Interviewer: An arginine juts from a helix at this site on Ribonuclease P protein component 4, from Candidatus Woesearchaeota. The target sequence is: MLNKFKVRKEKLKKQARIDISNFMKLAKESFKDDKAKSNRCVRKARRLAMKHNIRLNSSIKKRFCKHCYSYLVPSENLRIRTREGKLVYYCLDCKKYMRFPIKKII

The starting design, an 87-residue minibinder, is: MSEEQKRLYREVLEEMKKIADFSPKELYRQIEKLMREKVARGVSLDDIELAFNMAEHEVYSPDFEKGYIVENIIAQLIMKLMKEQAQ

Computed backbone of the complex, before any changes:
């Protein structure tokens, strides 16, 4: 019975990862026409991750403000600058900063 | 955004769509080429940074993992070009 429980939990976690990705996609698609829906989709994705103990990677974390959970779109509500070897995000919705190291890809 | 910045964004967006599926190594080469062309034309690095980050967000937002890679390529290249202009 423990094997059945573990298999079911892993299946639910796989589905949750798909659902998280889809909510983030909906957040992007909704931003221009319904910003409130966009932000609700971010909160839904985050709630699913917490429910299933899924660690959001940096690529998803950079798509929303960690302070106010607004979906972030450059020029609209996000200002991105490279300063002192770091990526600096400024959220125009809550006026707070996020700083990220620049990862050397090549 | 100014009308000039909007025109630059549309230009970069179309360029990025053409190379969207390239490997990270080829993306670095192509984005550097495009940025240097715009610098030679007199476009400021601030305007280049804005246009490329907006285009990355539009092109790669459904594929956030590749978007993360491309965002870092853009940042690396902007930092490189800033150092060159400071010399």

How do they meet?

Designer: The binder's third helix and the following loop meet that arginine, target Arg63, while its fourth helix runs past target Lys62 toward the target's tail. Every structure and every change in binding here comes from a model's prediction of the interface, and none is measured. Each round is compared with the template, the best design so far.

Interviewer: The first edit is F64I. Binder Phe64, in that loop, rests against target Met24, Ser59 and Arg63. What happens?

Designer: It scores far below the template. Ile64 keeps only target Ser59, adding a backbone hydrogen bond to it. A short, branched side chain probably cannot span the surface the ring covers.

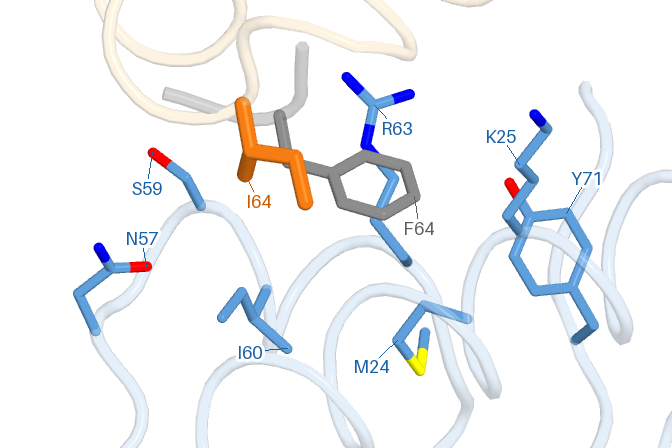
F64I near target Met24, Ser59 and Arg63, with the old side chain gray, the new one orange and target residues blue. Dashes in these pictures mark polar contacts in a single prediction; some don't hold up in repeat predictions, and the text doesn't count them.

Interviewer: Next come K25I and E58L. Binder Lys25 grazes target Ile106, and binder Glu58 has a backbone hydrogen bond to target Lys28.

Designer: The pair is much less likely to bind, by the model. Ile25 remains marginal, and Leu58 has no lasting contact. Losing an acid near a lysine may be the cost, though neither edit is tested alone.

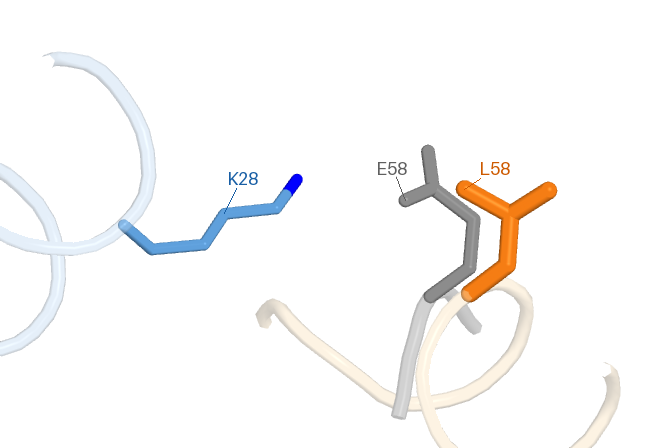
E58L beside target Lys28.

Interviewer: What about P62V with F64Y? Binder Pro62 has no regular partner, while Phe64 covers target Met24, Ser59 and Arg63.

Designer: That underperforms in silico. Val62 finds no partner either, and Tyr64 lies against target Asn57 and Ser59 in a shifted pose. Either the added hydroxyl or the loss of proline's rigidity could rearrange the loop.

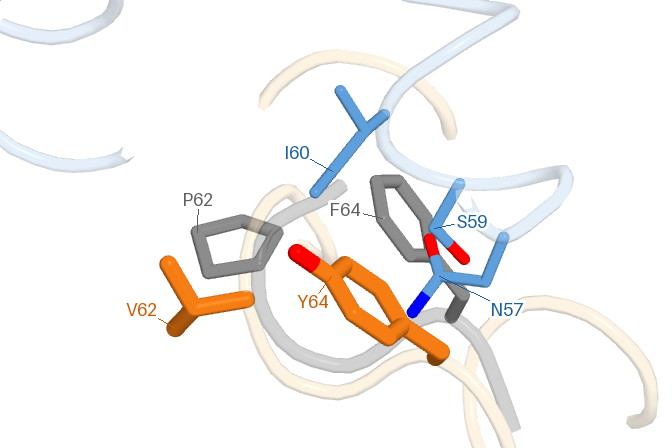
F64Y and P62V near target Asn57, Ser59 and Ile60, with the old binder laid onto the new pose.

Interviewer: In the fourth helix, take N72E and Q76R. Binder Asn72 hydrogen-bonds to the backbone of target Lys103 and touches Ile105. Binder Gln76 bonds to the backbone of target Ile105 and touches Lys104.

Designer: Together they are expected to reduce affinity sharply. Glu72 keeps its bond and gains a salt bridge to target Lys62, but Arg76 loses its backbone bond. Arginine may also be unwelcome beside a lysine-rich tail.

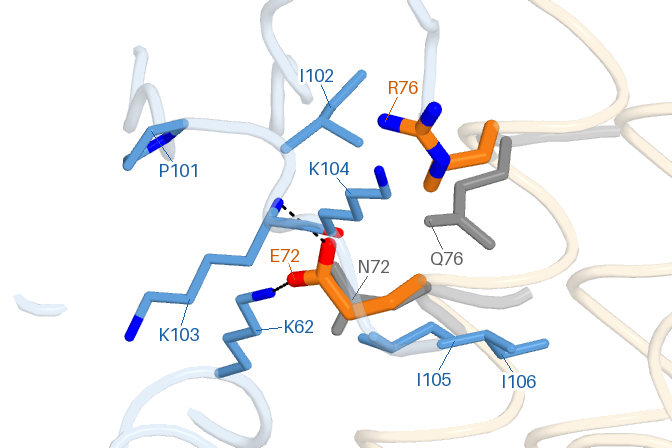
N72E and Q76R with target Lys62, Lys103, Lys104 and Ile105.

Interviewer: And E65Q with N72D? Binder Glu65 brushes target Asn57 and Ser59, and binder Asn72 has that bond to the tail.

Designer: The result is far inferior by the score. Gln65 loses touch, and Asp72 stays against the tail without the hydrogen bond. Aspartate's side chain cannot donate one as an amide can, which may contribute.

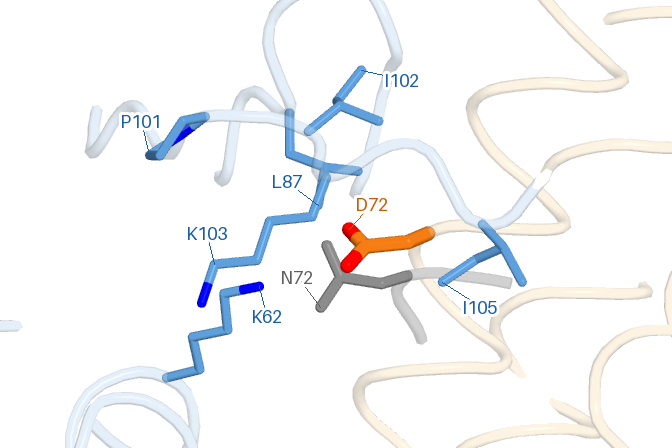
N72D near target Ile102, Lys103 and Ile105.

Interviewer: H57Q is in the third helix, where binder His57 hydrogen-bonds to target Arg63 and nestles among target Tyr71, Val73 and Pro74. How does it fare?

Designer: It underperforms badly in silico. Gln57 touches only target Arg63 and Pro74, without the bond. The flat ring seems to fill this niche better than a flexible amide.

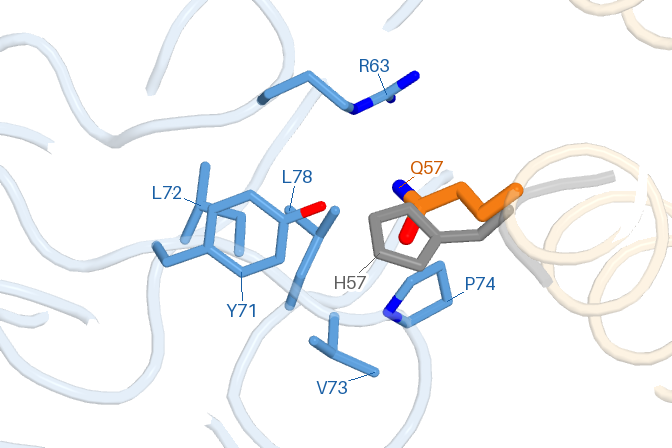
H57Q among target Arg63, Tyr71, Val73 and Pro74.

Interviewer: Then Y28M, in the second helix. Binder Tyr28 leans on target Ile106.

Designer: It scores about level with the template, which stays. Met28 touches the same isoleucine, suggesting that either side chain supplies enough nonpolar surface.

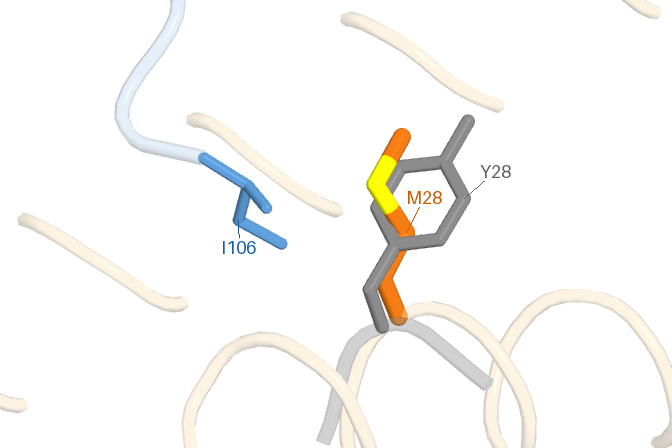
Y28M beside target Ile106.

Interviewer: What of Y68D? Binder Tyr68, in the fourth helix, lies across target Ser58, Ser59 and Lys62.

Designer: It is about as likely to bind, by the model, and is not adopted. Asp68 hydrogen-bonds to target Ser58 and forms a salt bridge with Lys62. These polar contacts plausibly make up for the lost ring.

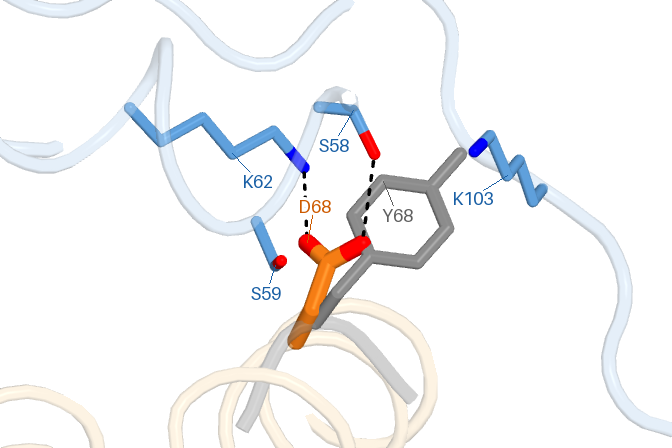
Y68D with target Ser58, Ser59 and Lys62.

Interviewer: Back in the third helix is M54V. Binder Met54 touches target Pro74 and Ser75.

Designer: This outperforms the template in silico and replaces it. Val54 touches only target Pro74. The contacts do not explain the gain, although a compact side chain may be easier to seat against that loop.

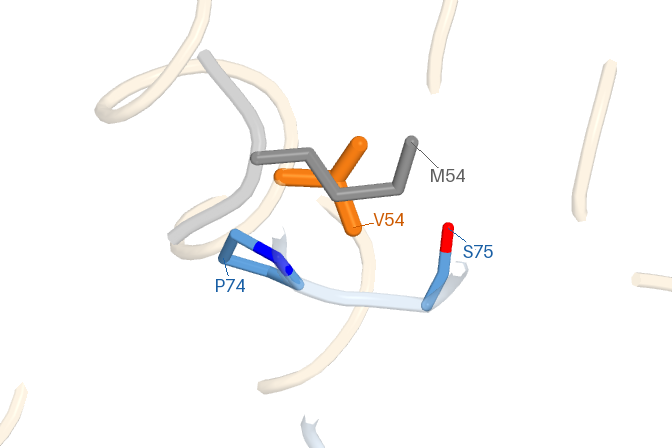
M54V beside target Pro74 and Ser75.

Interviewer: Now E71L and Q76L. Binder Glu71 forms a salt bridge with target Lys62, touches Leu87 and hydrogen-bonds to Tyr89. Binder Gln76 rests on target Lys104.

Designer: The pair is expected to enhance affinity, and both edits enter the template. Leu71 meets target Lys62 and Leu87, and Leu76 meets target Ile102 and Lys104. Leucine probably suits these nonpolar residues and the lysines' hydrocarbon stems, but the credit cannot be divided.

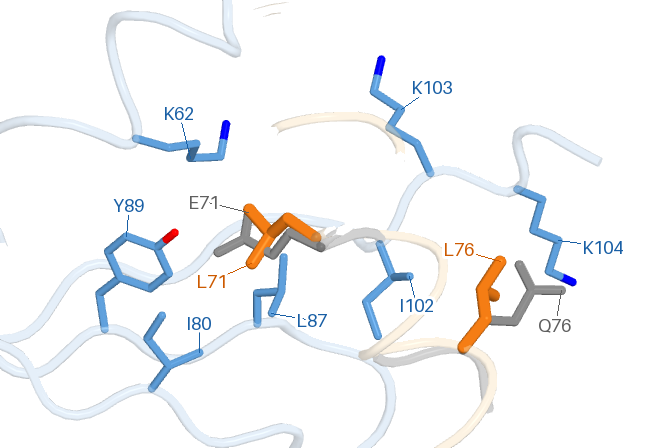
E71L and Q76L with target Lys62, Leu87, Tyr89, Ile102 and Lys104.

Interviewer: How about K25R with N53G? Binder Lys25 skims target Ile106, and binder Asn53 sits against the target's strand at Ile80.

Designer: That design is far less likely to bind, by the model. It cannot be placed reliably on the target, so there are no contacts to interpret. Glycine may remove packing and loosen the third helix, though the arginine could also matter.

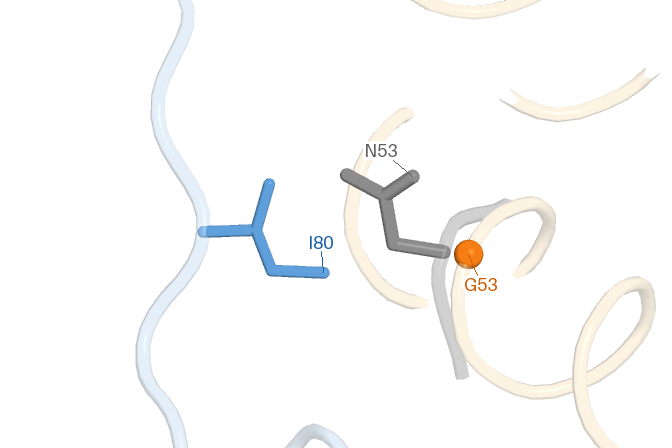
N53G near target Ile80.

Interviewer: Next are E65D and N72G. Binder Glu65 now hydrogen-bonds to target Asn57 and Ser59, and binder Asn72 still holds the backbone of target Lys103.

Designer: They score far below the template. Asp65 bonds only to target Ser59, and Gly72 hardly reaches target Ile105. Shortening both side chains likely weakens the grip on separate parts of the site.

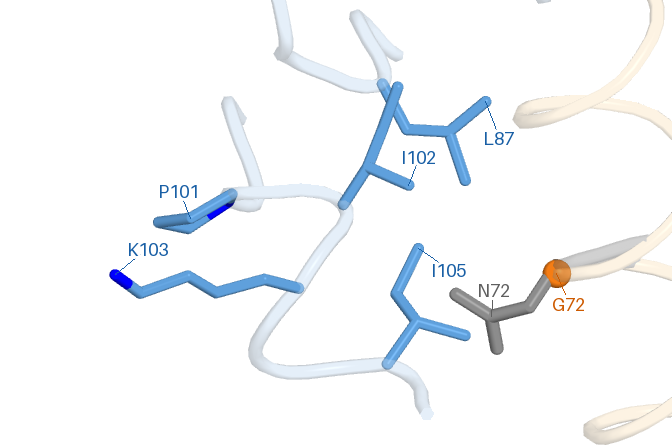
N72G near target Ile102, Lys103 and Ile105.

Interviewer: This round combines Y68D with M82Q. Binder Tyr68 touches target Ser58, Ser59, Lys62 and Lys103, while binder Met82 just reaches target Thr82 and Arg83.

Designer: The combination is superior by the score and becomes the template. Asp68 again bonds to target Ser58 and pairs with Lys62, while Gln82 stays peripheral. Binder His57 gains hydrogen bonds to target Arg63 and Leu72, though binder Glu56 loses its salt bridge to that arginine. Since Y68D alone is neutral on the earlier template, the gain may depend on M82Q or on the edits adopted in between.

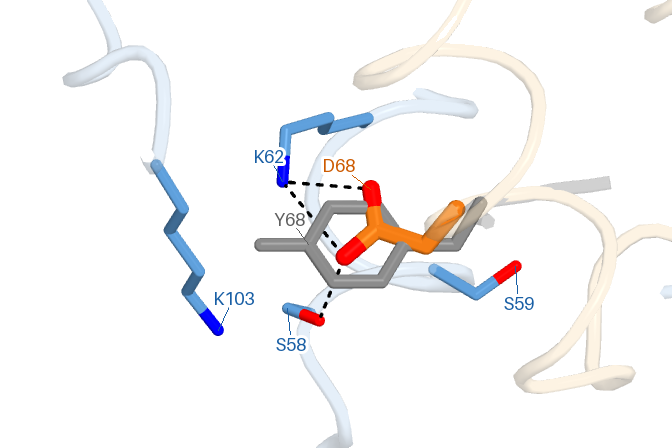
Y68D with target Ser58, Ser59, Lys62 and Lys103.

Interviewer: What does L76M do? Binder Leu76 now touches target Ile102, Lys103, Lys104 and Ile106.

Designer: Predicted affinity is about unchanged, so leucine stays. Met76 keeps only target Lys104, but binder Ile69 picks up target Ile105, which may compensate.

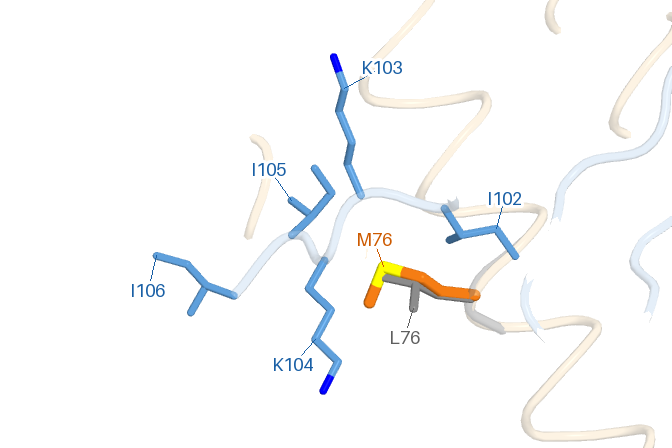
L76M along the target's tail from Ile102 to Ile106.

Interviewer: And M79S? Binder Met79 has glancing contact with target Thr82, Gly85 and Ile102.

Designer: It roughly ties in silico and is not kept. Ser79 merely brushes target Thr82, so this position probably contributes little.

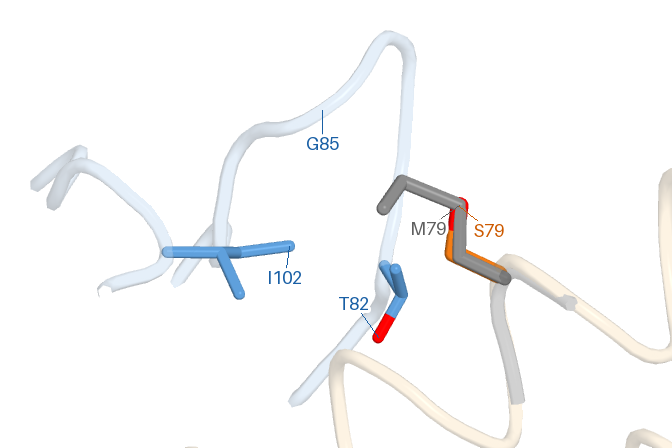
M79S near target Thr82, Gly85 and Ile102.

Interviewer: Consider S61M with L71V. Binder Ser61, in the loop, lightly touches target Lys25, Lys28, Ser59 and Arg63. Binder Leu71 rests on target Lys62 and Leu87.

Designer: The pair scores on a par with the template, which stands. Met61 settles against target Lys28, Arg63 and Tyr71, while binder Val71 loses target Leu87. A gain and a loss may cancel.

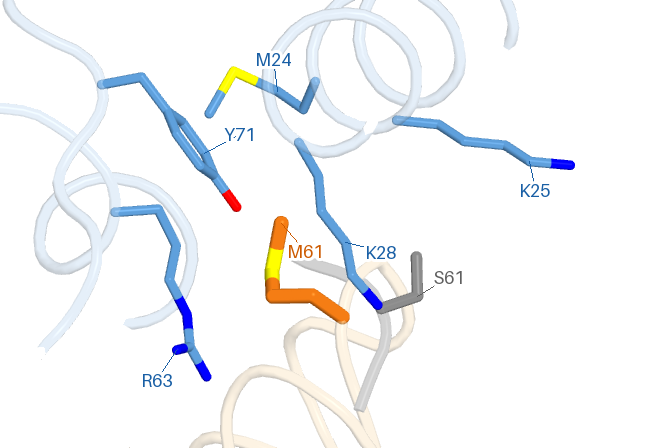
S61M near target Lys28, Arg63 and Tyr71.

Interviewer: What about L71M with A75V? Binder Leu71 has those same partners, and binder Ala75 touches target Ile102.

Designer: They are expected to reduce affinity greatly. Met71 trades target Lys62 for Tyr89, and Val75 adds target Thr82, whose backbone loses its bond to binder Glu49. Extra bulk may push the fourth helix out of place, with either edit responsible.

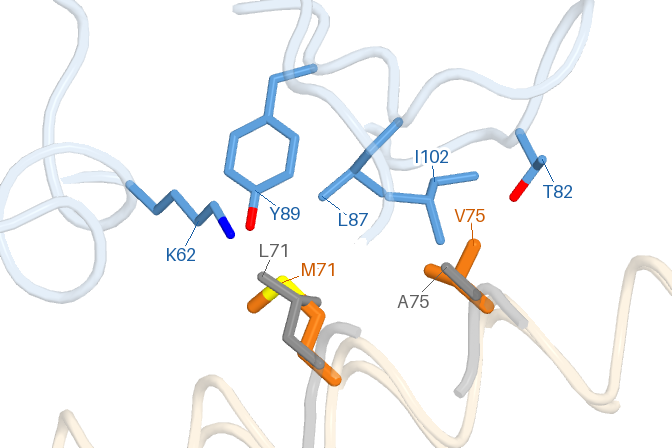
L71M and A75V with target Lys62, Thr82, Leu87, Tyr89 and Ile102.

Interviewer: Which design is best overall?

Designer: The one carrying M54V, Y68D, E71L, Q76L and M82Q. It scores far above the start, with a confidently predicted interface. Its sequence is: MSEEQKRLYREVLEEMKKIADFSPKELYRQIEKLMREKVARGVSLDDIELAFNVAEHEVYSPDFEKGDIVLNIIALLIMKLQKEQAQ

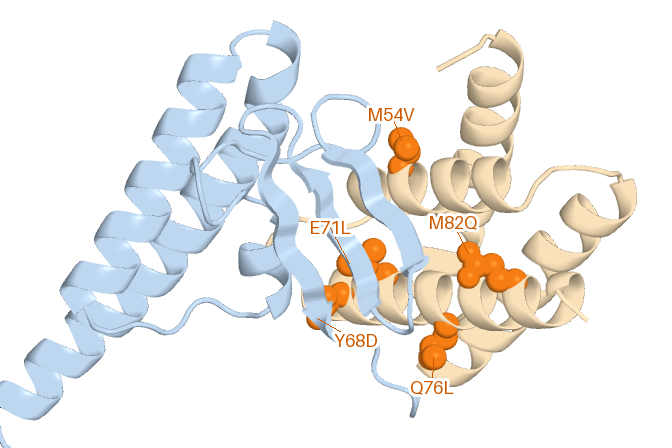
The final complex, with the target pale blue, the binder pale orange and side chains that differ from the start as orange spheres.

Interviewer: So what does this target want from a binder?

Designer: The predictions favor polar anchors with compact nonpolar packing around them. In the binder's third helix, that means His57 in the niche by target Arg63, Val54 on target Pro74, Asn53 on target Ile80 and Glu49 bonded to target Thr82. In the fourth, they favor Asn72 on the backbone of target Lys103, leucines at 71 and 76 against target Leu87 and the tail, and a small Ala75. Binder Asp68 suits target Ser58 and Lys62, though a new salt bridge alone guarantees no gain.

In the binder's loop, phenylalanine is favored at 64, although in the final pose it makes only a backbone bond, and binder Pro62 covers target Met24 and Arg63. Binder positions 28 and 79 appear tolerant.

The predictions argue against glutamine at binder position 57 and isoleucine at 64. With less certainty, because these edits come in pairs, they also disfavor glycine in the contact helices, an acid at 72, arginine at 76, leucine at 58, and methionine at 71 together with valine at 75.